Designing a nanobody against a Fructilactobacillus HicB antitoxin

A site that sets exposed aromatic rings among polar and charged groups poses a double problem: a binder has to cover the rings while giving their neighbours partners to replace the displaced water. Here that surface belonged to a HicB family antitoxin from a Fructilactobacillus type II toxin-antitoxin system, and the binder was a 117-residue nanobody.

Target sequence: MAEKILVYPVILKQEAHDVFVTIPDIDGGYTQGDNVEDAIRMAQDAMGNLLEDVDGKDYPQASNPNDLKLQDDENLVYVAINIDDFKRRYSKTVRTNVTIPKALKEKAKQEHINLSRVLTDALYEVMR

Starting nanobody: EVQLVESGGGLVQPGGSLRLSCAASGGTISGYIIGWFRQAPGKEREFVAAILPSSGSTAYADSVKGRFTISADNSKNTAYLQMNSLKPEDTAVYYCAKDQRGGFYDWGQGTLVTVSS

A model of the two together, with the target as the first chain:
Amino acid sequence: MAEKILVYPVILKQEAHDVFVTIPDIDGGYTQGDNVEDAIRMAQDAMGNLLEDVDGKDYPQASNPNDLKLQDDENLVYVAINIDDFKRRYSKTVRTNVTIPKALKEKAKQEHINLSRVLTDALYEVMR
Amino acid sequence: EVQLVESGGGLVQPGGSLRLSCAASGGTISGYIIGWFRQAPGKEREFVAAILPSSGSTAYADSVKGRFTISADNSKNTAYLQMNSLKPEDTAVYYCAKDQRGGFYDWGQGTLVTVSS
């Protein structure tokens, strides 16, 4: 079965300490990253999370970049996601409580690390 | 983990105003994008507005531009949605949520806004 790859234009705006992310074609498509590389990864995650419940033929149509109006401080990049792989890895999440060392939690907070995603990825790696 | 609590919903006449609050505890809102979403009966949840409190950058759905204003007061650890010129089609349960990294989560119970004469 072929896996679905989605590609959307993403607008990046450099702020003083982070990059603001806009995904025009996806309702609620806003996130942030620490820099451009991180912002692209966060855009991919936002696409997956926001499209989690969308049926395979109901995905939003990607805009033509020529129809998007960019401000002078904005850049446009294309971001791709394997939506079937994303749904397989992250759908049907549940809350769980974990205990980690205090210093590690504080550092993760300072670095804006998504603990749930890190835990999920690590569990998949361990269970390989 | 930052917890969010919505308040400020109620019954209002068309053309009226309400201010919704999204108060945070357990951490600061400045590490997140804060978003407002709404869900009318029988409809899917839809995006309303978002703010990045660290920079003040905002975004709005087309259906609310010019009528709603999202803001944040970092000293009160609270985001606000000022809703003006309310219409019956704005009737919904309004939810705030946070996006730490790559998607909004931790939806609260919501606050009901009813716009009717």

All structures and changes in binding were computed, not measured. Numbering runs sequentially along each chain, without an antibody scheme. Each round's substitutions were made in the best nanobody so far, the working design.

Round 1. Consider A to R at position 59 (CDR2) with R to E at position 101 (CDR3): predicted affinity was about unchanged, and the starting design stayed. R59 gained a salt bridge to target E74, while position 101 traded its salt bridge to target D38 for hydrogen bonds to target N49 and S116. Gain and loss may have cancelled.

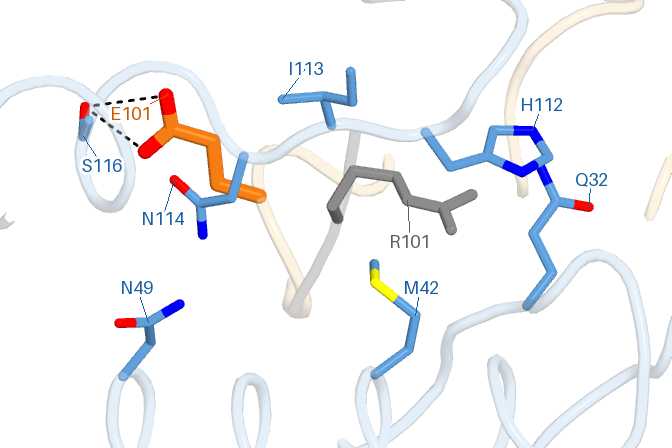
R to E at position 101 near target M42, N49, N114 and S116, with the old side chain gray, the new one orange and target residues blue. These views use one predicted model apiece and draw its polar contacts as dashes; only those that persist from model to model count as bonds in the text.

Round 2. For D to E at position 99 with D to Q at position 106, both in CDR3, binding was expected to rise, and both were kept. The longer E99 retained the hydrogen bond to target T31 and added packing against it. Position 106 shed a negative charge but had no stable contact either way. Neither substitution could be credited alone.

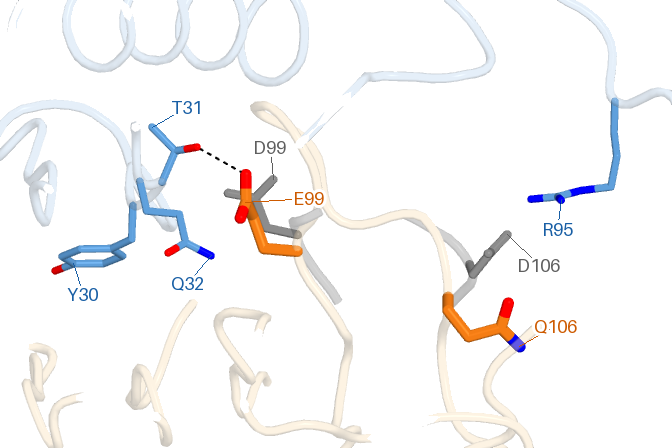
D to E at position 99 and D to Q at position 106, with target Y30, T31 and Q32.

Round 3. Next came Y to R at position 105 in CDR3: predicted binding improved, and it was carried forward. Tyrosine had hydrogen-bonded to target N49 and N114, whereas arginine lay against target Y124 and hydrogen-bonded to it. Arginine's flat, charged tip pairs well with aromatic rings, which may have helped.

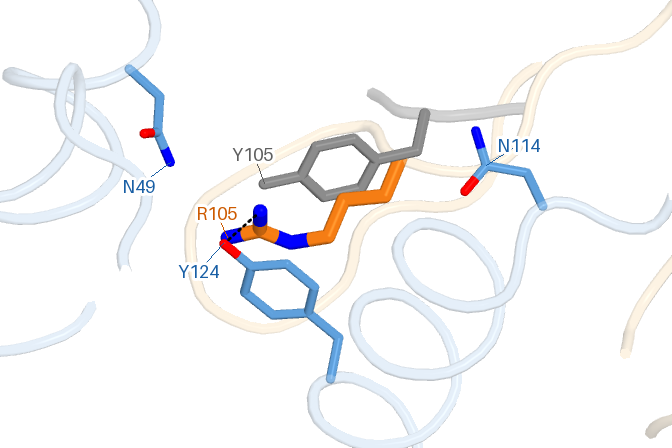
Y to R at position 105, with target N49, N114 and Y124.

Round 4. Y to L at position 32 in CDR1 appeared severely detrimental to modelled binding and was dropped. Tyrosine had hydrogen-bonded to target E125 and rested against target R128, while leucine only grazed target Q32. Losing both hydroxyl and ring probably removed a support for the loop.

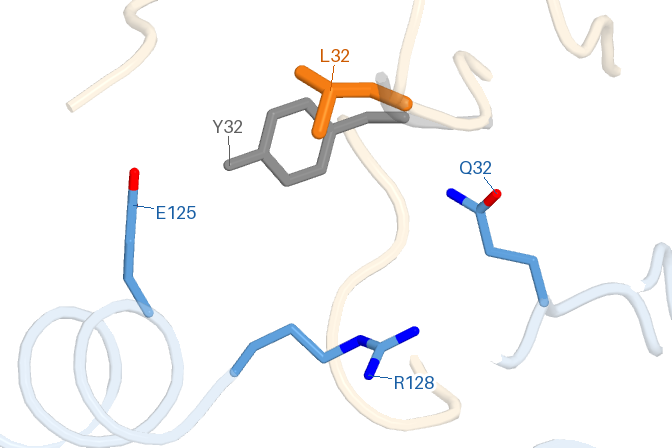
Y to L at position 32, with target Q32, E125 and R128.

Round 5. With F to R at position 104 in CDR3, predicted affinity rose, giving a new working design. Neither side chain made much contact, but the pose shifted, bringing binder F37 against target G28 and Y30, and binder A50 against that same Y30. The benefit may therefore have been indirect.

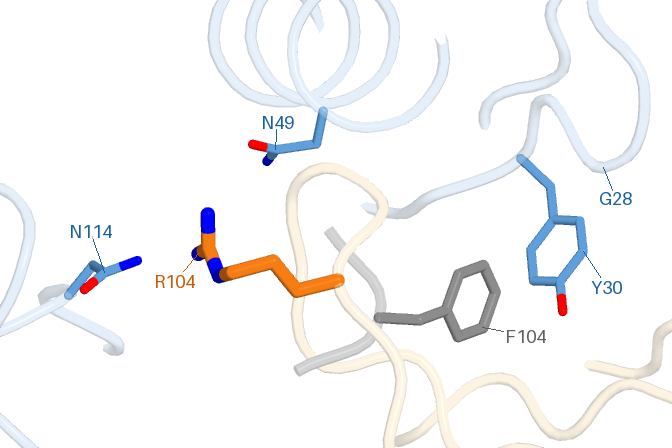
F to R at position 104, with target G28, Y30, N49 and N114.

Round 6. Consider the reversal, E to D at position 99: computed affinity hardly moved, and E99 stayed. Both acids hydrogen-bonded to target T31 and leaned on target Y30, so their difference in length seemed unimportant in this pose.

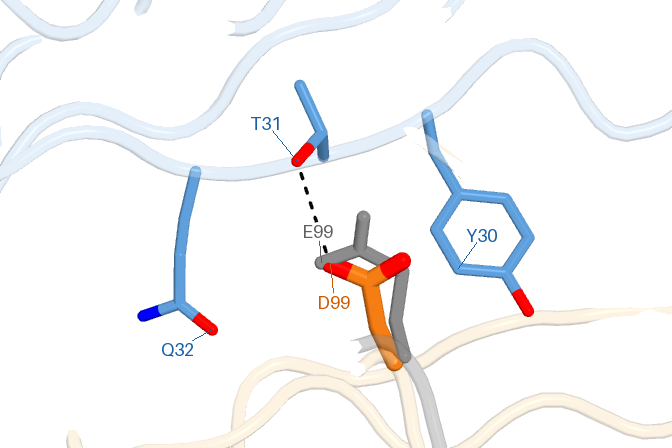
E to D at position 99, with target Y30, T31 and Q32.

Round 7. For I to F at position 33 (CDR1) with S to T at position 54 (CDR2), binding was expected to fall sharply, and neither was kept. I33 had nestled against target F20, Y30, T31 and Q32. F33 lost the packing and backbone hydrogen bond with Q32, and the pose moved, although T54 hydrogen-bonded to target D18. The ring may have been too bulky, but it was not tested alone.

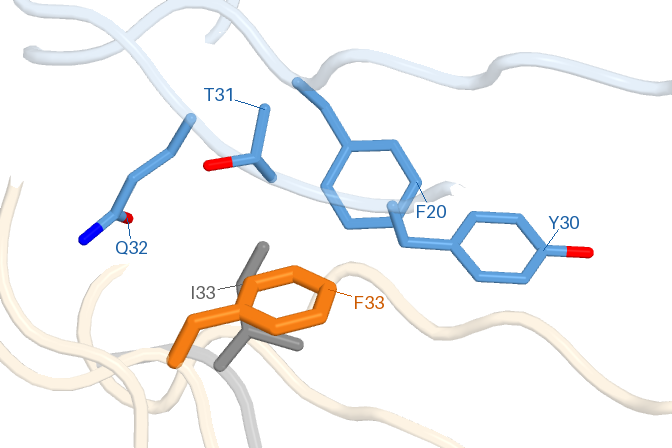
I to F at position 33, with target F20, Y30, T31 and Q32.

Round 8. This round concerned E to S at position 99: predicted binding worsened, so glutamate remained. Serine lost the hydrogen bond to target T31 and scarcely reached target Y30, suggesting it was too short to replace either acid.

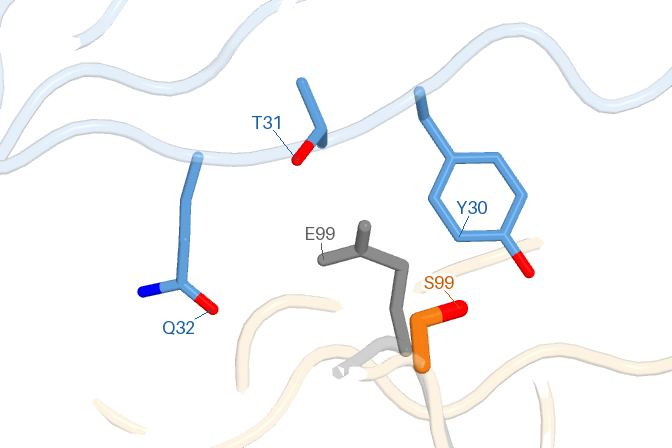
E to S at position 99, with target Y30, T31 and Q32.

Round 9. L to I at position 52 in CDR2 appeared detrimental to predicted binding and was discarded. Both isomers sat against target F20, but binder G31 and R101 lost contacts with target Q32, as did binder S55 with target E15. Branching nearer the backbone may have nudged the surrounding loops.

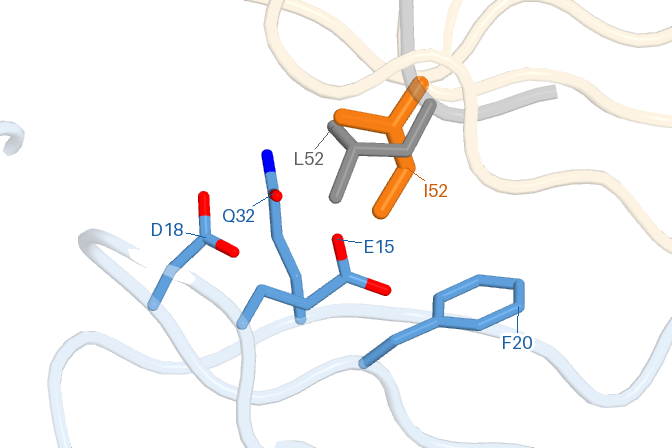
L to I at position 52, with target E15, F20 and Q32.

Round 10. With L to V at position 52, S to Y at position 57, R to V at position 101 and G to D at position 102, predicted affinity fell steeply, and none was kept. In CDR2, Y57 lost serine's hydrogen bonds to target K13 and E15. In CDR3, V101 gave up salt bridges to target D34 and D38, and D102 lost glycine's backbone hydrogen bonds to target T31, A46 and N49. Any of these could have mattered.

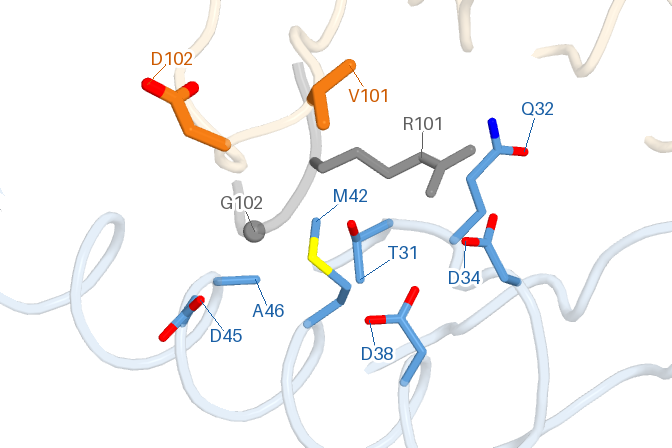
R to V at position 101 and G to D at position 102, with target T31, D34, D38 and A46.

Round 11. Consider P to V at position 53, S to R at position 54, S to D at position 57 and E to D at position 99: predicted affinity was raised, and all were adopted. D57 formed a salt bridge with target K13, despite the like charge of target E15 nearby, and R54 lay against target H17. V53 made no lasting contact, and D99 preserved glutamate's contacts. The new CDR2 interactions were plausible contributors, though none was isolated.

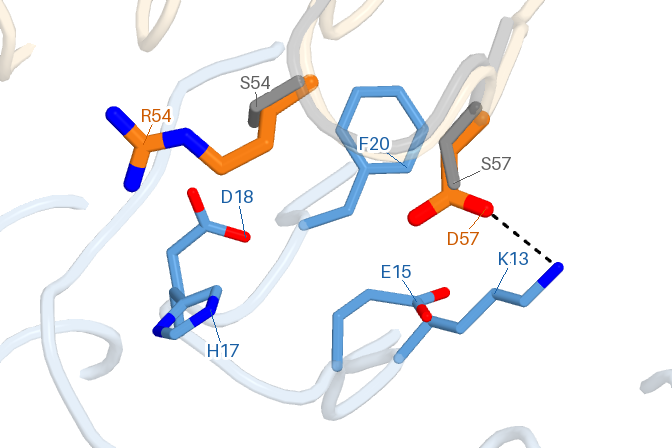
S to D at position 57 and S to R at position 54, with target K13, E15 and H17.

Round 12. For D to V at position 99 with G to S at position 102, binding was expected to fall, and the pair was dropped. Both positions lost their hydrogen bonds to target T31, though S102 kept those to target A46 and N49. Binder F37 and A50 also came away from target Y30.

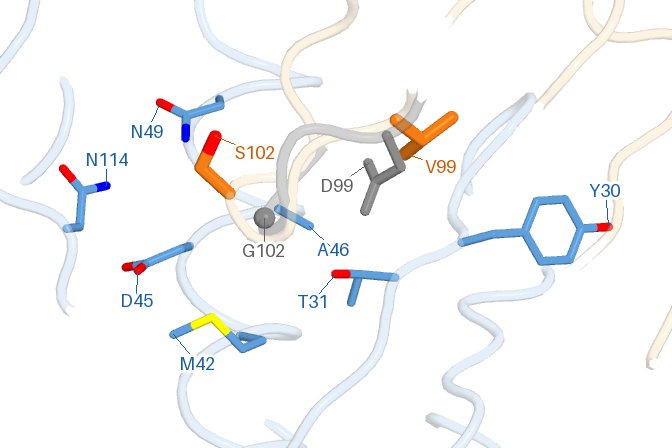
G to S at position 102 and D to V at position 99, with target Y30, T31, A46 and N49.

Round 13. Next came R to E at position 54, D to T at position 57, D to A at position 99 and R to N at position 105: predicted binding worsened greatly, and the working design stood. The replaced residues had engaged target H17, K13, T31 and Y30, respectively. The variant could not be placed reliably, leaving no new contacts to interpret.

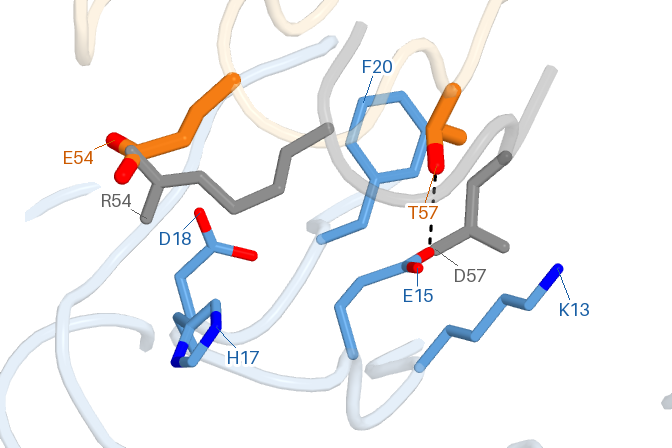
D to T at position 57 and R to E at position 54, with target K13, E15 and H17.

Round 14. G to A at position 31 in CDR1 appeared inconsequential for modelled binding, and glycine stayed. The hydrogen bond to target Q32 came from the backbone and survived the added methyl group.

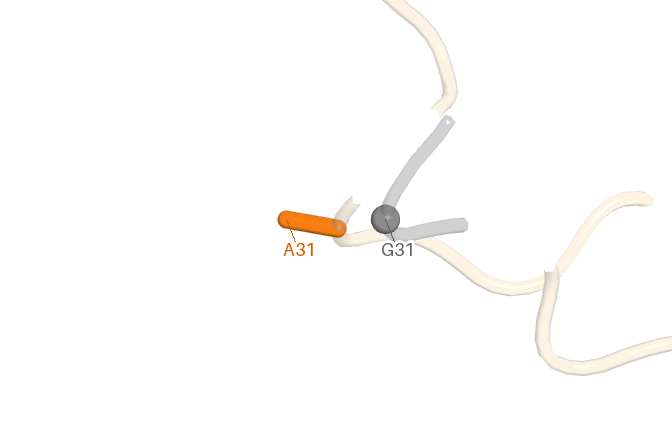
G to A at position 31, with no target residue near enough to be drawn.

Round 15. With T to S at position 58 in CDR2, predicted affinity stayed about level, and threonine was retained. Both residues merely brushed target F20, so the methyl group probably contributed little.

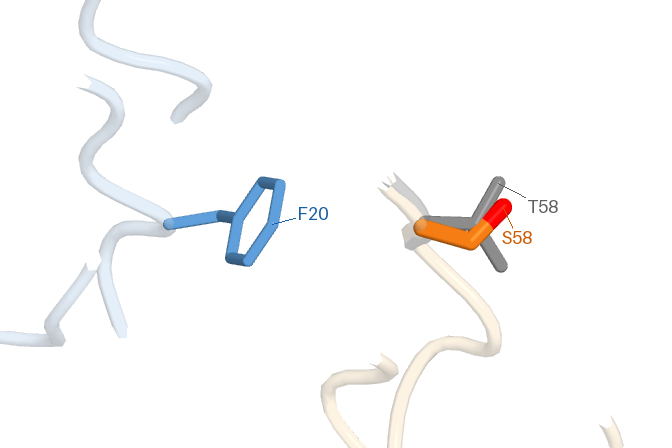
T to S at position 58, with target F20.

Round 16. Consider L to H at position 52: predicted affinity was lowered, and leucine stayed. Histidine still met target F20 and added a hydrogen bond to target D18, but binder A59 and D99 lost their packing against target F20 and Y30, respectively. As with isoleucine, the cost seemed to fall on other contacts.

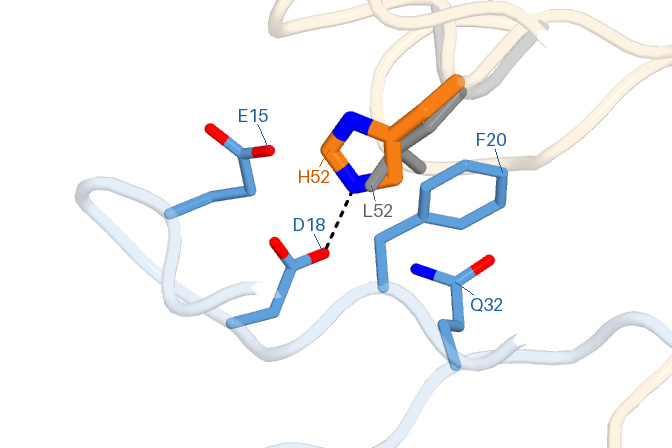
L to H at position 52, with target E15, D18 and F20.

Round 17. For I to F at position 33, L to V at position 52, T to Y at position 58 and R to H at position 104, binding was expected to fall sharply, and all were rejected. The pose shifted, and of isoleucine's partners F33 kept only target Y30, which binder F37 and A50 lost. V52 reached target T31 and Q32, while Y58 and H104 offered little or no contact. The pattern echoed round 7 without isolating a cause.

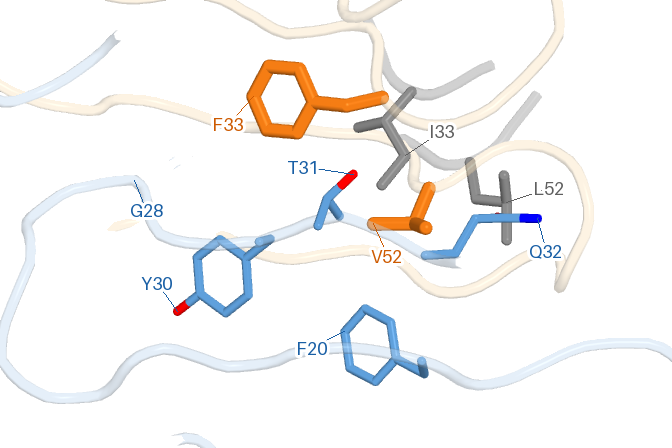
I to F at position 33 and L to V at position 52, with the old binder laid onto the new pose beside target F20, Y30, T31 and Q32.

The best design came from round 11 and was predicted to bind far better than the start. It carried V53, R54, D57, R104, R105 and Q106, with position 99 back at aspartate.

Final nanobody: EVQLVESGGGLVQPGGSLRLSCAASGGTISGYIIGWFRQAPGKEREFVAAILVRSGDTAYADSVKGRFTISADNSKNTAYLQMNSLKPEDTAVYYCAKDQRGGRRQWGQGTLVTVSS

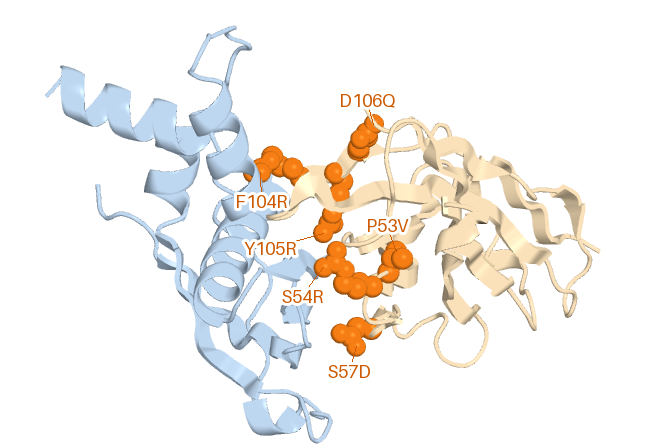
The whole final complex, with the target pale blue, the binder pale orange and side chains that differ from the start as orange spheres.

The predictions favored a binder that covered target F20 and Y30 with nonpolar side chains: isoleucine at 33 and leucine at 52, supported by framework F37 and F47. Around that patch they favored either acid at 99 to hydrogen-bond with target T31, and glycine at 102, whose backbone met target T31, A46 and N49. Arginines at 104 and 105 each helped, with R105 ending up against target Y30 and the backbone of target G28. Binder D57 and R54, facing target K13 and H17, were favored only as part of a group.

The predictions argued against leucine at 32, isoleucine or histidine at 52, and serine at 99. Phenylalanine at 33 and replacements for glycine at 102 also looked best avoided, though they were tried only alongside other substitutions.